Biochemist: How does this 80-residue minibinder sit on its target, the small subunit of acetolactate synthase from Paraburkholderia?

The target sequence, possibly a single domain: MPENDRFRHQLQVTFTSDNEDAYASLERVTGCARRTGVELMSLRITRRGFHCHAWLRVGSDSRAAIDLLSNRLSAVIGLDDLLCCSDDVRVDSVD

The starting design: NKEEELEAVLKFIAKKALDAYYYGKENLLDLILSLLKEIIEKLKEIGIDVEDLEIEIDMDNLEESFEKILKSFKKKIKKQ

A model of the two together, with the target as the first chain:
């Protein structure tokens, strides 16, 4: 199952949220990705005490869509410790 | 009993998610997130500790993801 082969440009999104707010925060993030044309590839949610840690991998064939999503997420309120990391490891695919 | 109730709910939710995936529904992710929220609320209602819970979903391996989730929750029930 080539999960990481589907999209040329990928973004890892991680954040922390209160347990009661975690799924609302996830919907905000995934809704933003959907409206930007970026597709969710996988997600992981870990509950630790009173907090949830969320990790998402999203992808698109449009680098502009990835950049737009990253910028929009930085303006979303309620995402603690938000980190967006681009994951474009195929350097030989475009020259 | 609690384990039987949980298993029935999880099997129902997994079936709905797999049916939605099989028919290519848009908003499959929104459906999955809503169902997971219902599972967590149900676990709380029947008194299962939802602290230190790990949920992982791979959109390309939904059936496997839900089977892992079911197995994890069964272990939590047996510890209580």
């Amino acid at each position: 199952m080539p999960e990481n082969d589907r999209f040329r440009h990928q973004l890892q999104v991680t954040f922390t949220s209160d347990n009661e707010d975690a799924y609302a925060s996830l919907e905000r993030v995934t809704g933003c990705a959907r409206r930007t044309g970026v597709e969710l590839m996988s997600l992981r949610i870990t509950r630790r005490g009173f907090h949830c840690h969320a990790w998402l991998r999203v992808g698109s064939d449009s680098r502009a869509a990835i950049d737009l999503l990253s910028n929009r997420l930085s303006a979303v309120i309620g995402l603690d410790d938000l980190l967006c990391c681009s994951d474009d490891v195929r350097v030989d695919s475009v020259d | 009993n609690k384990e039987e109730e949980l298993e029935a709910v999880l099997k129902f939710i997994a079936k709905k998610a797999l049916d939605a995936y099989y028919y290519g529904k848009e908003n499959l992710l929104d459906l999955i997130l809503s169902l997971l929220k219902e599972i967590i609320e149900k676990l709380k209602e029947i008194g299962i500790d939802v602290e230190d819970l790990e949920i992982e979903i791979d959109m390309d391996n939904l059936e496997e993801s839900f089977e892992k989730i079911l197995k994890s929750f069964k272990k939590k029930i047996k510890k209580q």

Structural biologist: All structures here are modelled, so every effect on binding is a prediction rather than a measurement. The binder's strand pairs with a target strand, its Leu53, Ile55 and Ile57 making backbone hydrogen bonds to target Arg47, Ile45 and Leu43. On the binder's second helix, Leu29 rests against target Thr30, Leu40 and Leu43, and Leu33 against target Leu26. Each trial alters the best binder so far, the template.

Biochemist: What happens with leucine 33 to methionine and glutamate 54 to leucine?

Structural biologist: Predicted affinity is about level, so the template stays. Met33 reaches target Thr30, and Leu54 on the strand lies against target Arg44 and Thr46, but binder Val50 loses its backbone hydrogen bond to target Arg47.

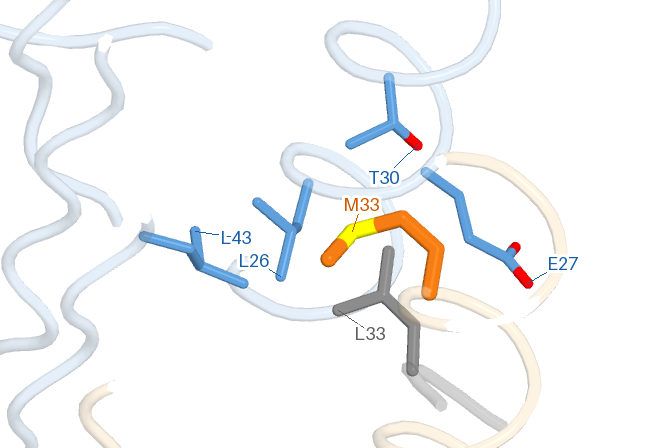
Leucine 33 to methionine, old side chain gray and new orange, with target Leu26, Glu27, Thr30 and Leu43 in blue. Throughout, dashed lines are the polar contacts of just the one model drawn; the text counts only contacts that most of the models share.

Biochemist: And lysine 44 to tyrosine with valine 50 to tyrosine?

Structural biologist: Expected affinity hardly moves, and neither is kept. Helix position 44 sheds a positive charge near target Arg47 but makes no lasting contact, while Tyr50 in the loop touches that arginine and hydrogen-bonds to it.

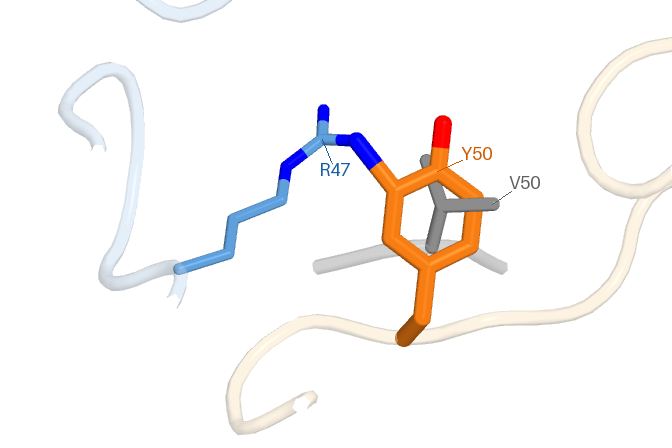
Valine 50 to tyrosine, beside target Arg47.

Biochemist: What about leucine 29 to phenylalanine?

Structural biologist: Predicted affinity rises sharply, and this becomes the template. The ring keeps target Thr30 and Leu40 and adds Ala33, Arg34, Val38 and Val58, while binder Ile32 takes over the contact with target Leu43. Phenylalanine probably fills this largely nonpolar patch better than leucine.

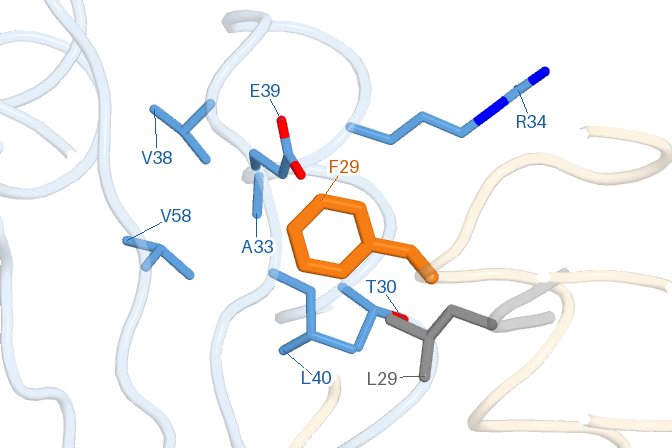
Leucine 29 to phenylalanine, among target Thr30, Ala33, Arg34, Val38, Leu40 and Val58.

Biochemist: Leucine 33 to tyrosine, lysine 37 to aspartate and aspartate 60 to glutamate?

Structural biologist: The modelled interface deteriorates greatly. Tyr33 retains only target Glu27, Asp37 on the same helix scarcely reaches target Tyr23, and loop residue 60 loses its salt bridge to target Arg6. Any of these could contribute.

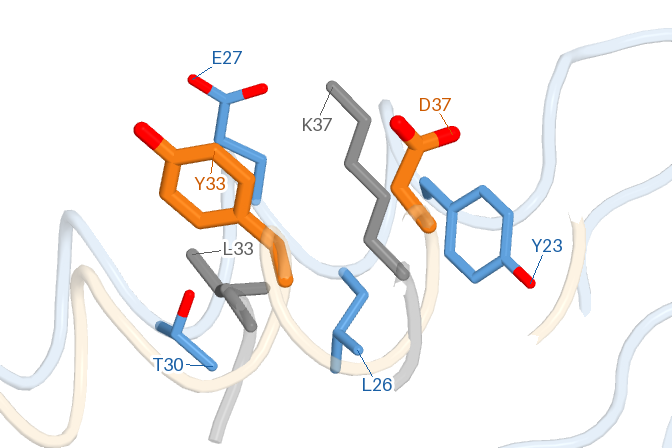
Leucine 33 to tyrosine and lysine 37 to aspartate, facing target Tyr23, Leu26, Glu27 and Thr30.

Biochemist: How do phenylalanine 29 to proline and leucine 53 to glutamate fare?

Structural biologist: They are expected to reduce affinity. Pro29 touches only target Thr30 and Leu40, while Glu53 keeps the contacts with target Arg47. Losing the ring's packing is a plausible cause, though not isolated here.

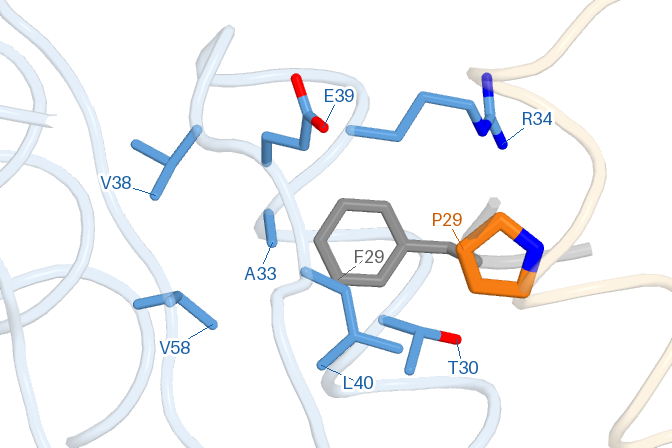
Phenylalanine 29 to proline, near target Thr30, Arg34 and Leu40.

Biochemist: Leucine 33 to proline, isoleucine 57 to tyrosine and aspartate 58 to leucine?

Structural biologist: Predicted affinity falls steeply, and the binder cannot be placed reliably. Leu33 had lain against the target helix and Ile57 had paired with target Leu43, while Asp58 contributed little contact. Proline may disrupt the binder's helix.

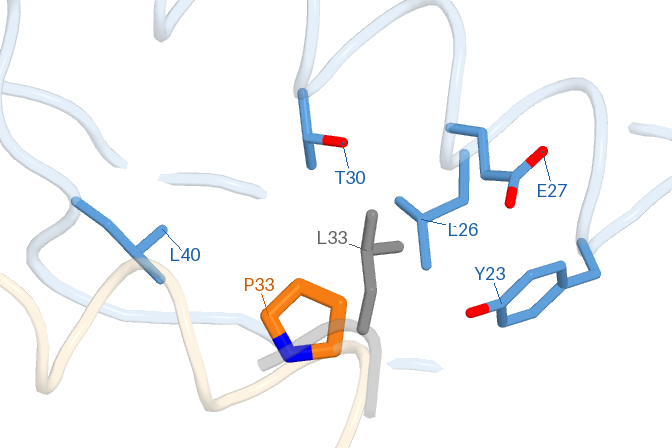
Leucine 33 to proline, overlaid on the template's pose, with target Tyr23, Leu26, Glu27 and Thr30.

Biochemist: What of phenylalanine 29 to methionine with isoleucine 57 to serine?

Structural biologist: The modelled interface deteriorates severely, leaving no trustworthy arrangement to inspect. The ring that met target Val38 and Leu40 is gone, and serine may support the strand less well than isoleucine.

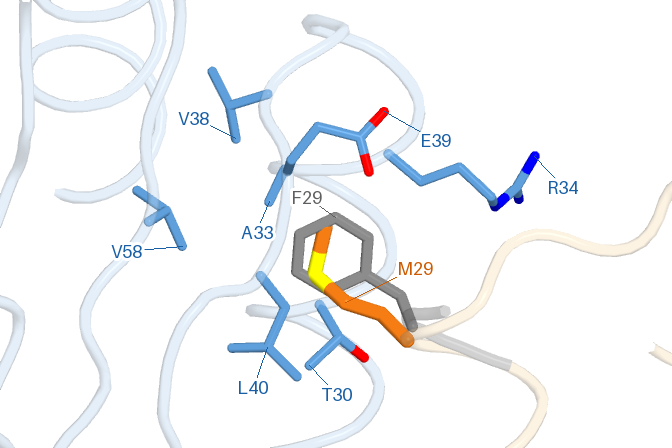
Phenylalanine 29 to methionine, with target Thr30, Arg34, Val38 and Leu40.

Biochemist: Glutamate 51 to tyrosine, aspartate 52 to alanine and leucine 53 to arginine?

Structural biologist: These are expected to reduce affinity greatly. The original residues hydrogen-bond to target Gly49 and Arg47, whereas the variant's placement is uncertain. Removing acidic groups and adding a positive charge near target Arg47 and Arg48 may be unfavorable.

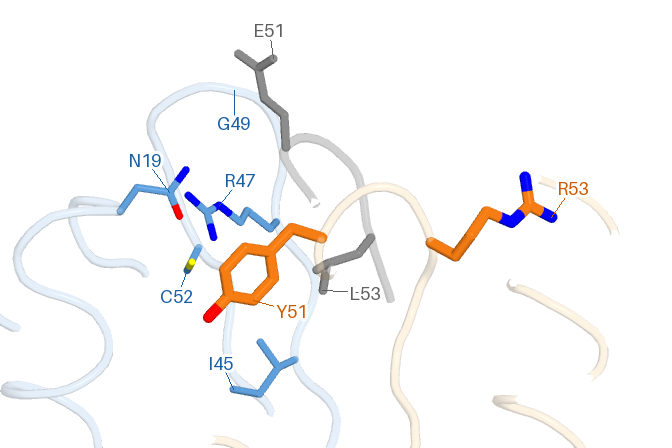
Glutamate 51 to tyrosine and leucine 53 to arginine, overlaid on the template's pose, near target Ile45, Arg47 and Gly49.

Biochemist: And leucine 33 to tyrosine alone?

Structural biologist: Predicted affinity falls, so the template still carries only the Phe29 substitution. Tyr33 keeps target Tyr23, Leu26 and Glu27 but loses Thr30, suggesting that a bulky ring fits poorly between the helices. The earlier, larger drop probably also involved Asp37 or Glu60 on the binder.

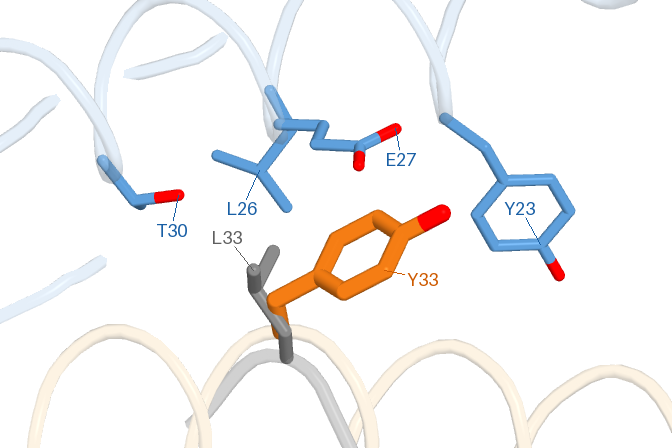
Leucine 33 to tyrosine, against target Tyr23, Leu26, Glu27 and Thr30.

Biochemist: Aspartate 30 to glutamate with leucine 53 to tyrosine?

Structural biologist: The modelled interface improves, and both join the template. Glu30 on the helix preserves a salt bridge to target Arg34, and Tyr53 preserves the backbone pairing and packing with target Arg47. These unchanged contacts do not explain the gain.

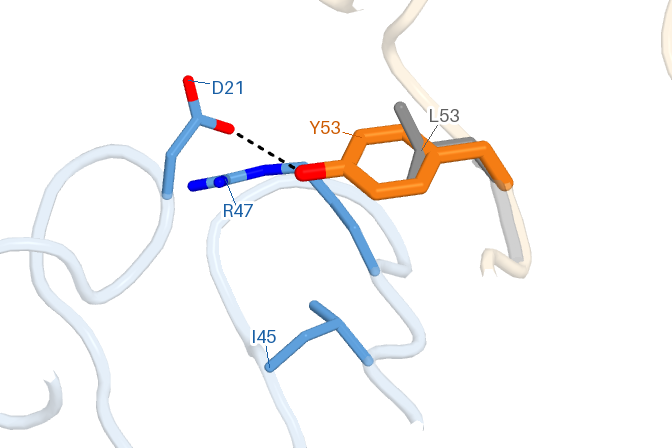
Leucine 53 to tyrosine, with target Asp21, Ile45 and Arg47.

Biochemist: What follows from lysine 16 to arginine and phenylalanine 29 to glutamine?

Structural biologist: Predicted affinity is roughly unchanged, and the template stands. Position 16, on the first helix, has no stable target contact either way. Gln29 keeps only target Leu40, but a new hydrogen bond from binder Tyr53 to target Tyr23 may compensate.

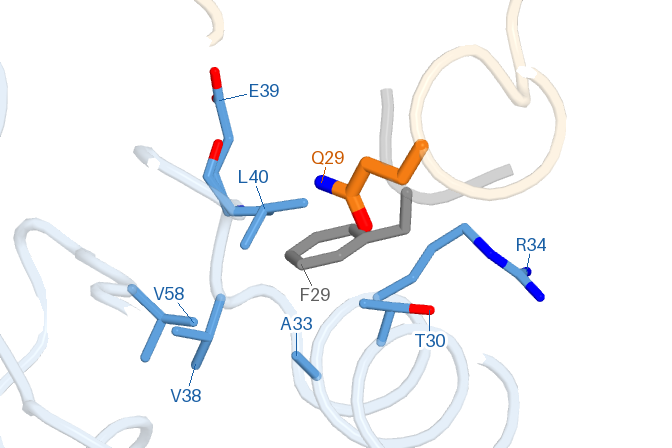
Phenylalanine 29 to glutamine, beside target Thr30, Arg34, Val38 and Leu40.

Biochemist: And phenylalanine 29 to glutamine with aspartate 52 to glutamate and tyrosine 53 to leucine?

Structural biologist: Here predicted affinity falls a long way. Gln29 again touches only target Leu40. Glu52 trades a hydrogen bond to target Gly49 for a salt bridge with Arg48, and Leu53 keeps only the backbone pairing with target Arg47. The previous trial suggests the strand substitutions are the costly part.

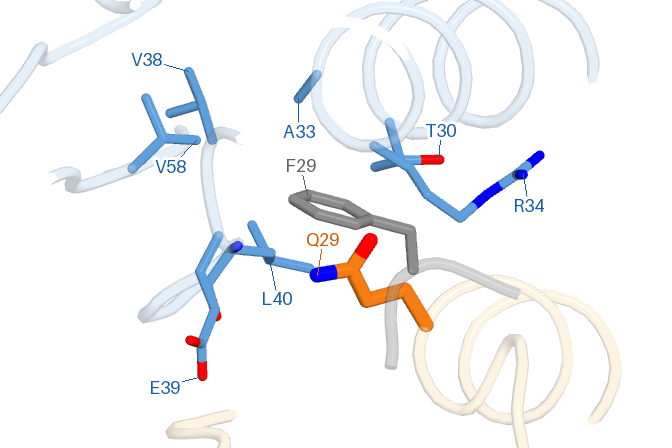
Phenylalanine 29 to glutamine, near target Ala33, Arg34, Val38 and Leu40.

Biochemist: Leucine 33 to phenylalanine, glutamate 54 to tryptophan and isoleucine 57 to leucine?

Structural biologist: The modelled interface deteriorates markedly. Phe33 exchanges target Thr30 for Tyr23, Trp54 still meets target Arg44 and Thr46, and Leu57 keeps its backbone pairing. Added bulk or the lost negative charge beside that arginine might matter.

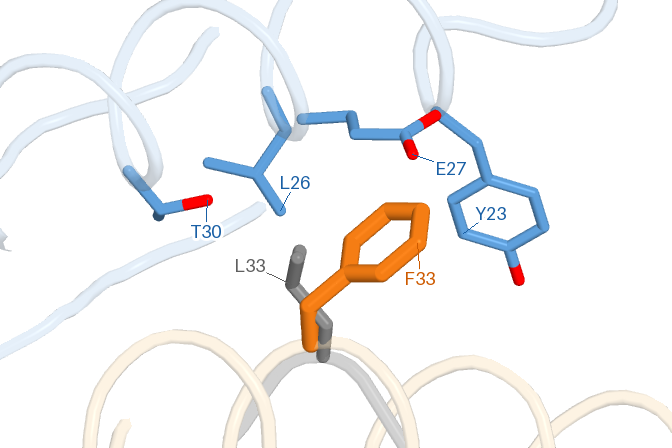
Leucine 33 to phenylalanine, facing target Tyr23, Leu26, Glu27 and Thr30.

Biochemist: How about phenylalanine 29 to arginine and tyrosine 53 to tryptophan?

Structural biologist: That pair is expected to reduce affinity strongly, although Trp53 adds contacts with target Ile45 and Cys52. Arg29 loses much of the ring's packing and sits close to target Arg34, which probably repels it.

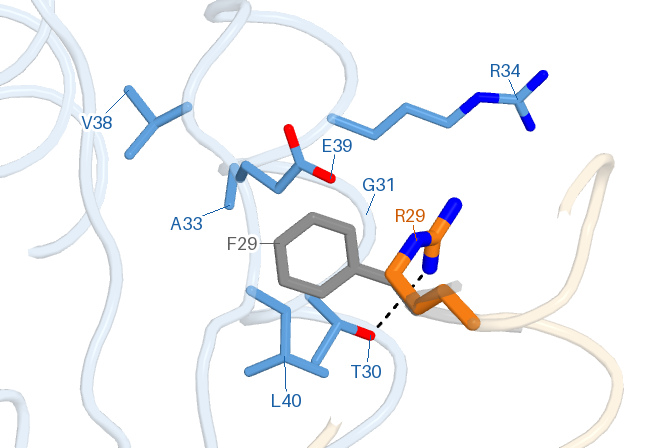
Phenylalanine 29 to arginine, among target Thr30, Arg34, Val38 and Leu40.

Biochemist: Leucine 36 to methionine, lysine 37 to tyrosine and isoleucine 57 to valine?

Structural biologist: Predicted affinity falls sharply, leaving the template unchanged. On the helix, Met36 adds target Ile45 to Leu43 and Tyr37 still meets target Tyr23, while Val57 stays paired with target Leu43. The contacts offer no clear reason.

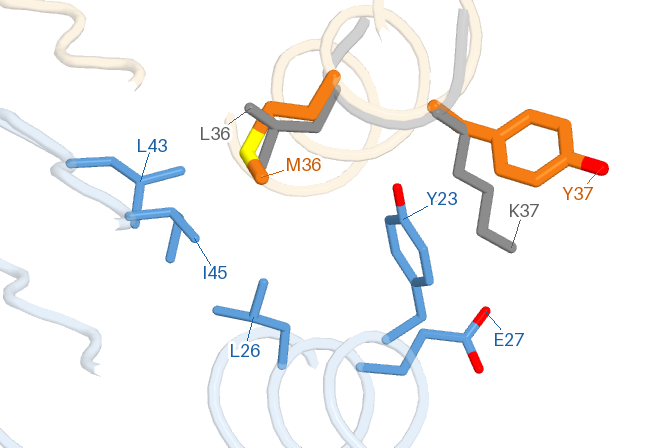
Leucine 36 to methionine and lysine 37 to tyrosine, with target Tyr23, Leu43 and Ile45.

Biochemist: Phenylalanine 29 to glutamine, leucine 33 to valine and aspartate 52 to asparagine?

Structural biologist: Together they are expected to enhance affinity, and all are kept. Gln29 covers less of the patch but now hydrogen-bonds to the backbone of target Thr30 and Leu40. Val33 and Asn52 retain their predecessors' contacts, and binder Glu30 gains target Thr30 and Gly31. The smaller valine may let the helix settle differently, but no substitution can be credited alone.

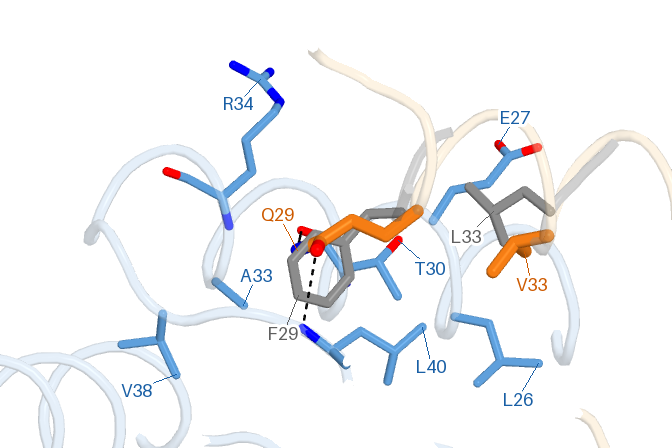
Phenylalanine 29 to glutamine and leucine 33 to valine, with target Leu26, Glu27, Thr30 and Leu40.

Biochemist: Which design is best overall?

Structural biologist: That one, with Gln29, Glu30, Val33, Asn52 and Tyr53. Its interface is confidently modelled, and its predicted affinity is far above the starting design's.

Its sequence: NKEEELEAVLKFIAKKALDAYYYGKENLQELIVSLLKEIIEKLKEIGIDVENYEIEIDMDNLEESFEKILKSFKKKIKKQ

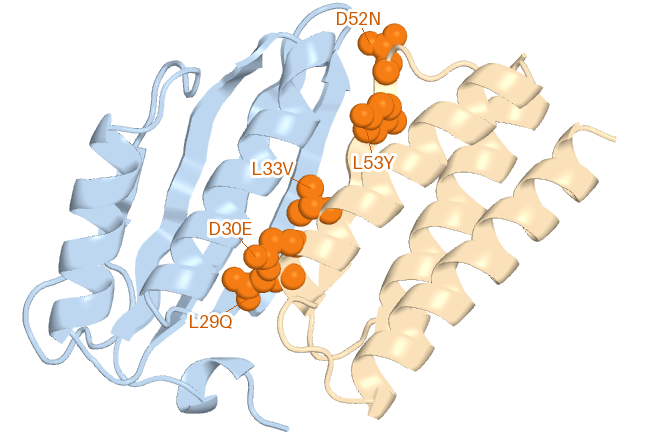
The final complex, target pale blue and binder pale orange, with side chains that differ from the start as orange spheres.

Biochemist: So what does this target want from a binder?

Structural biologist: The predictions favor backbone pairing from binder positions 53, 55, 57 and 59 to target Arg47, Ile45, Leu43 and Met41, with acidic residues at binder 30, 56 and 60 meeting target Arg34, Arg44 and Arg6. At binder position 29 they favor phenylalanine to fill the patch or, in suitable company, glutamine to hydrogen-bond to the target backbone. They also favor a modest aliphatic side chain at 33, and tyrosine at 53 alongside glutamate at 30.

They argue against rings at 33 and, less directly, proline in the contacting helix or positive charge beside the target's arginines. Binder Ile57 looks worth keeping: every replacement comes with a large predicted loss, though always alongside other substitutions.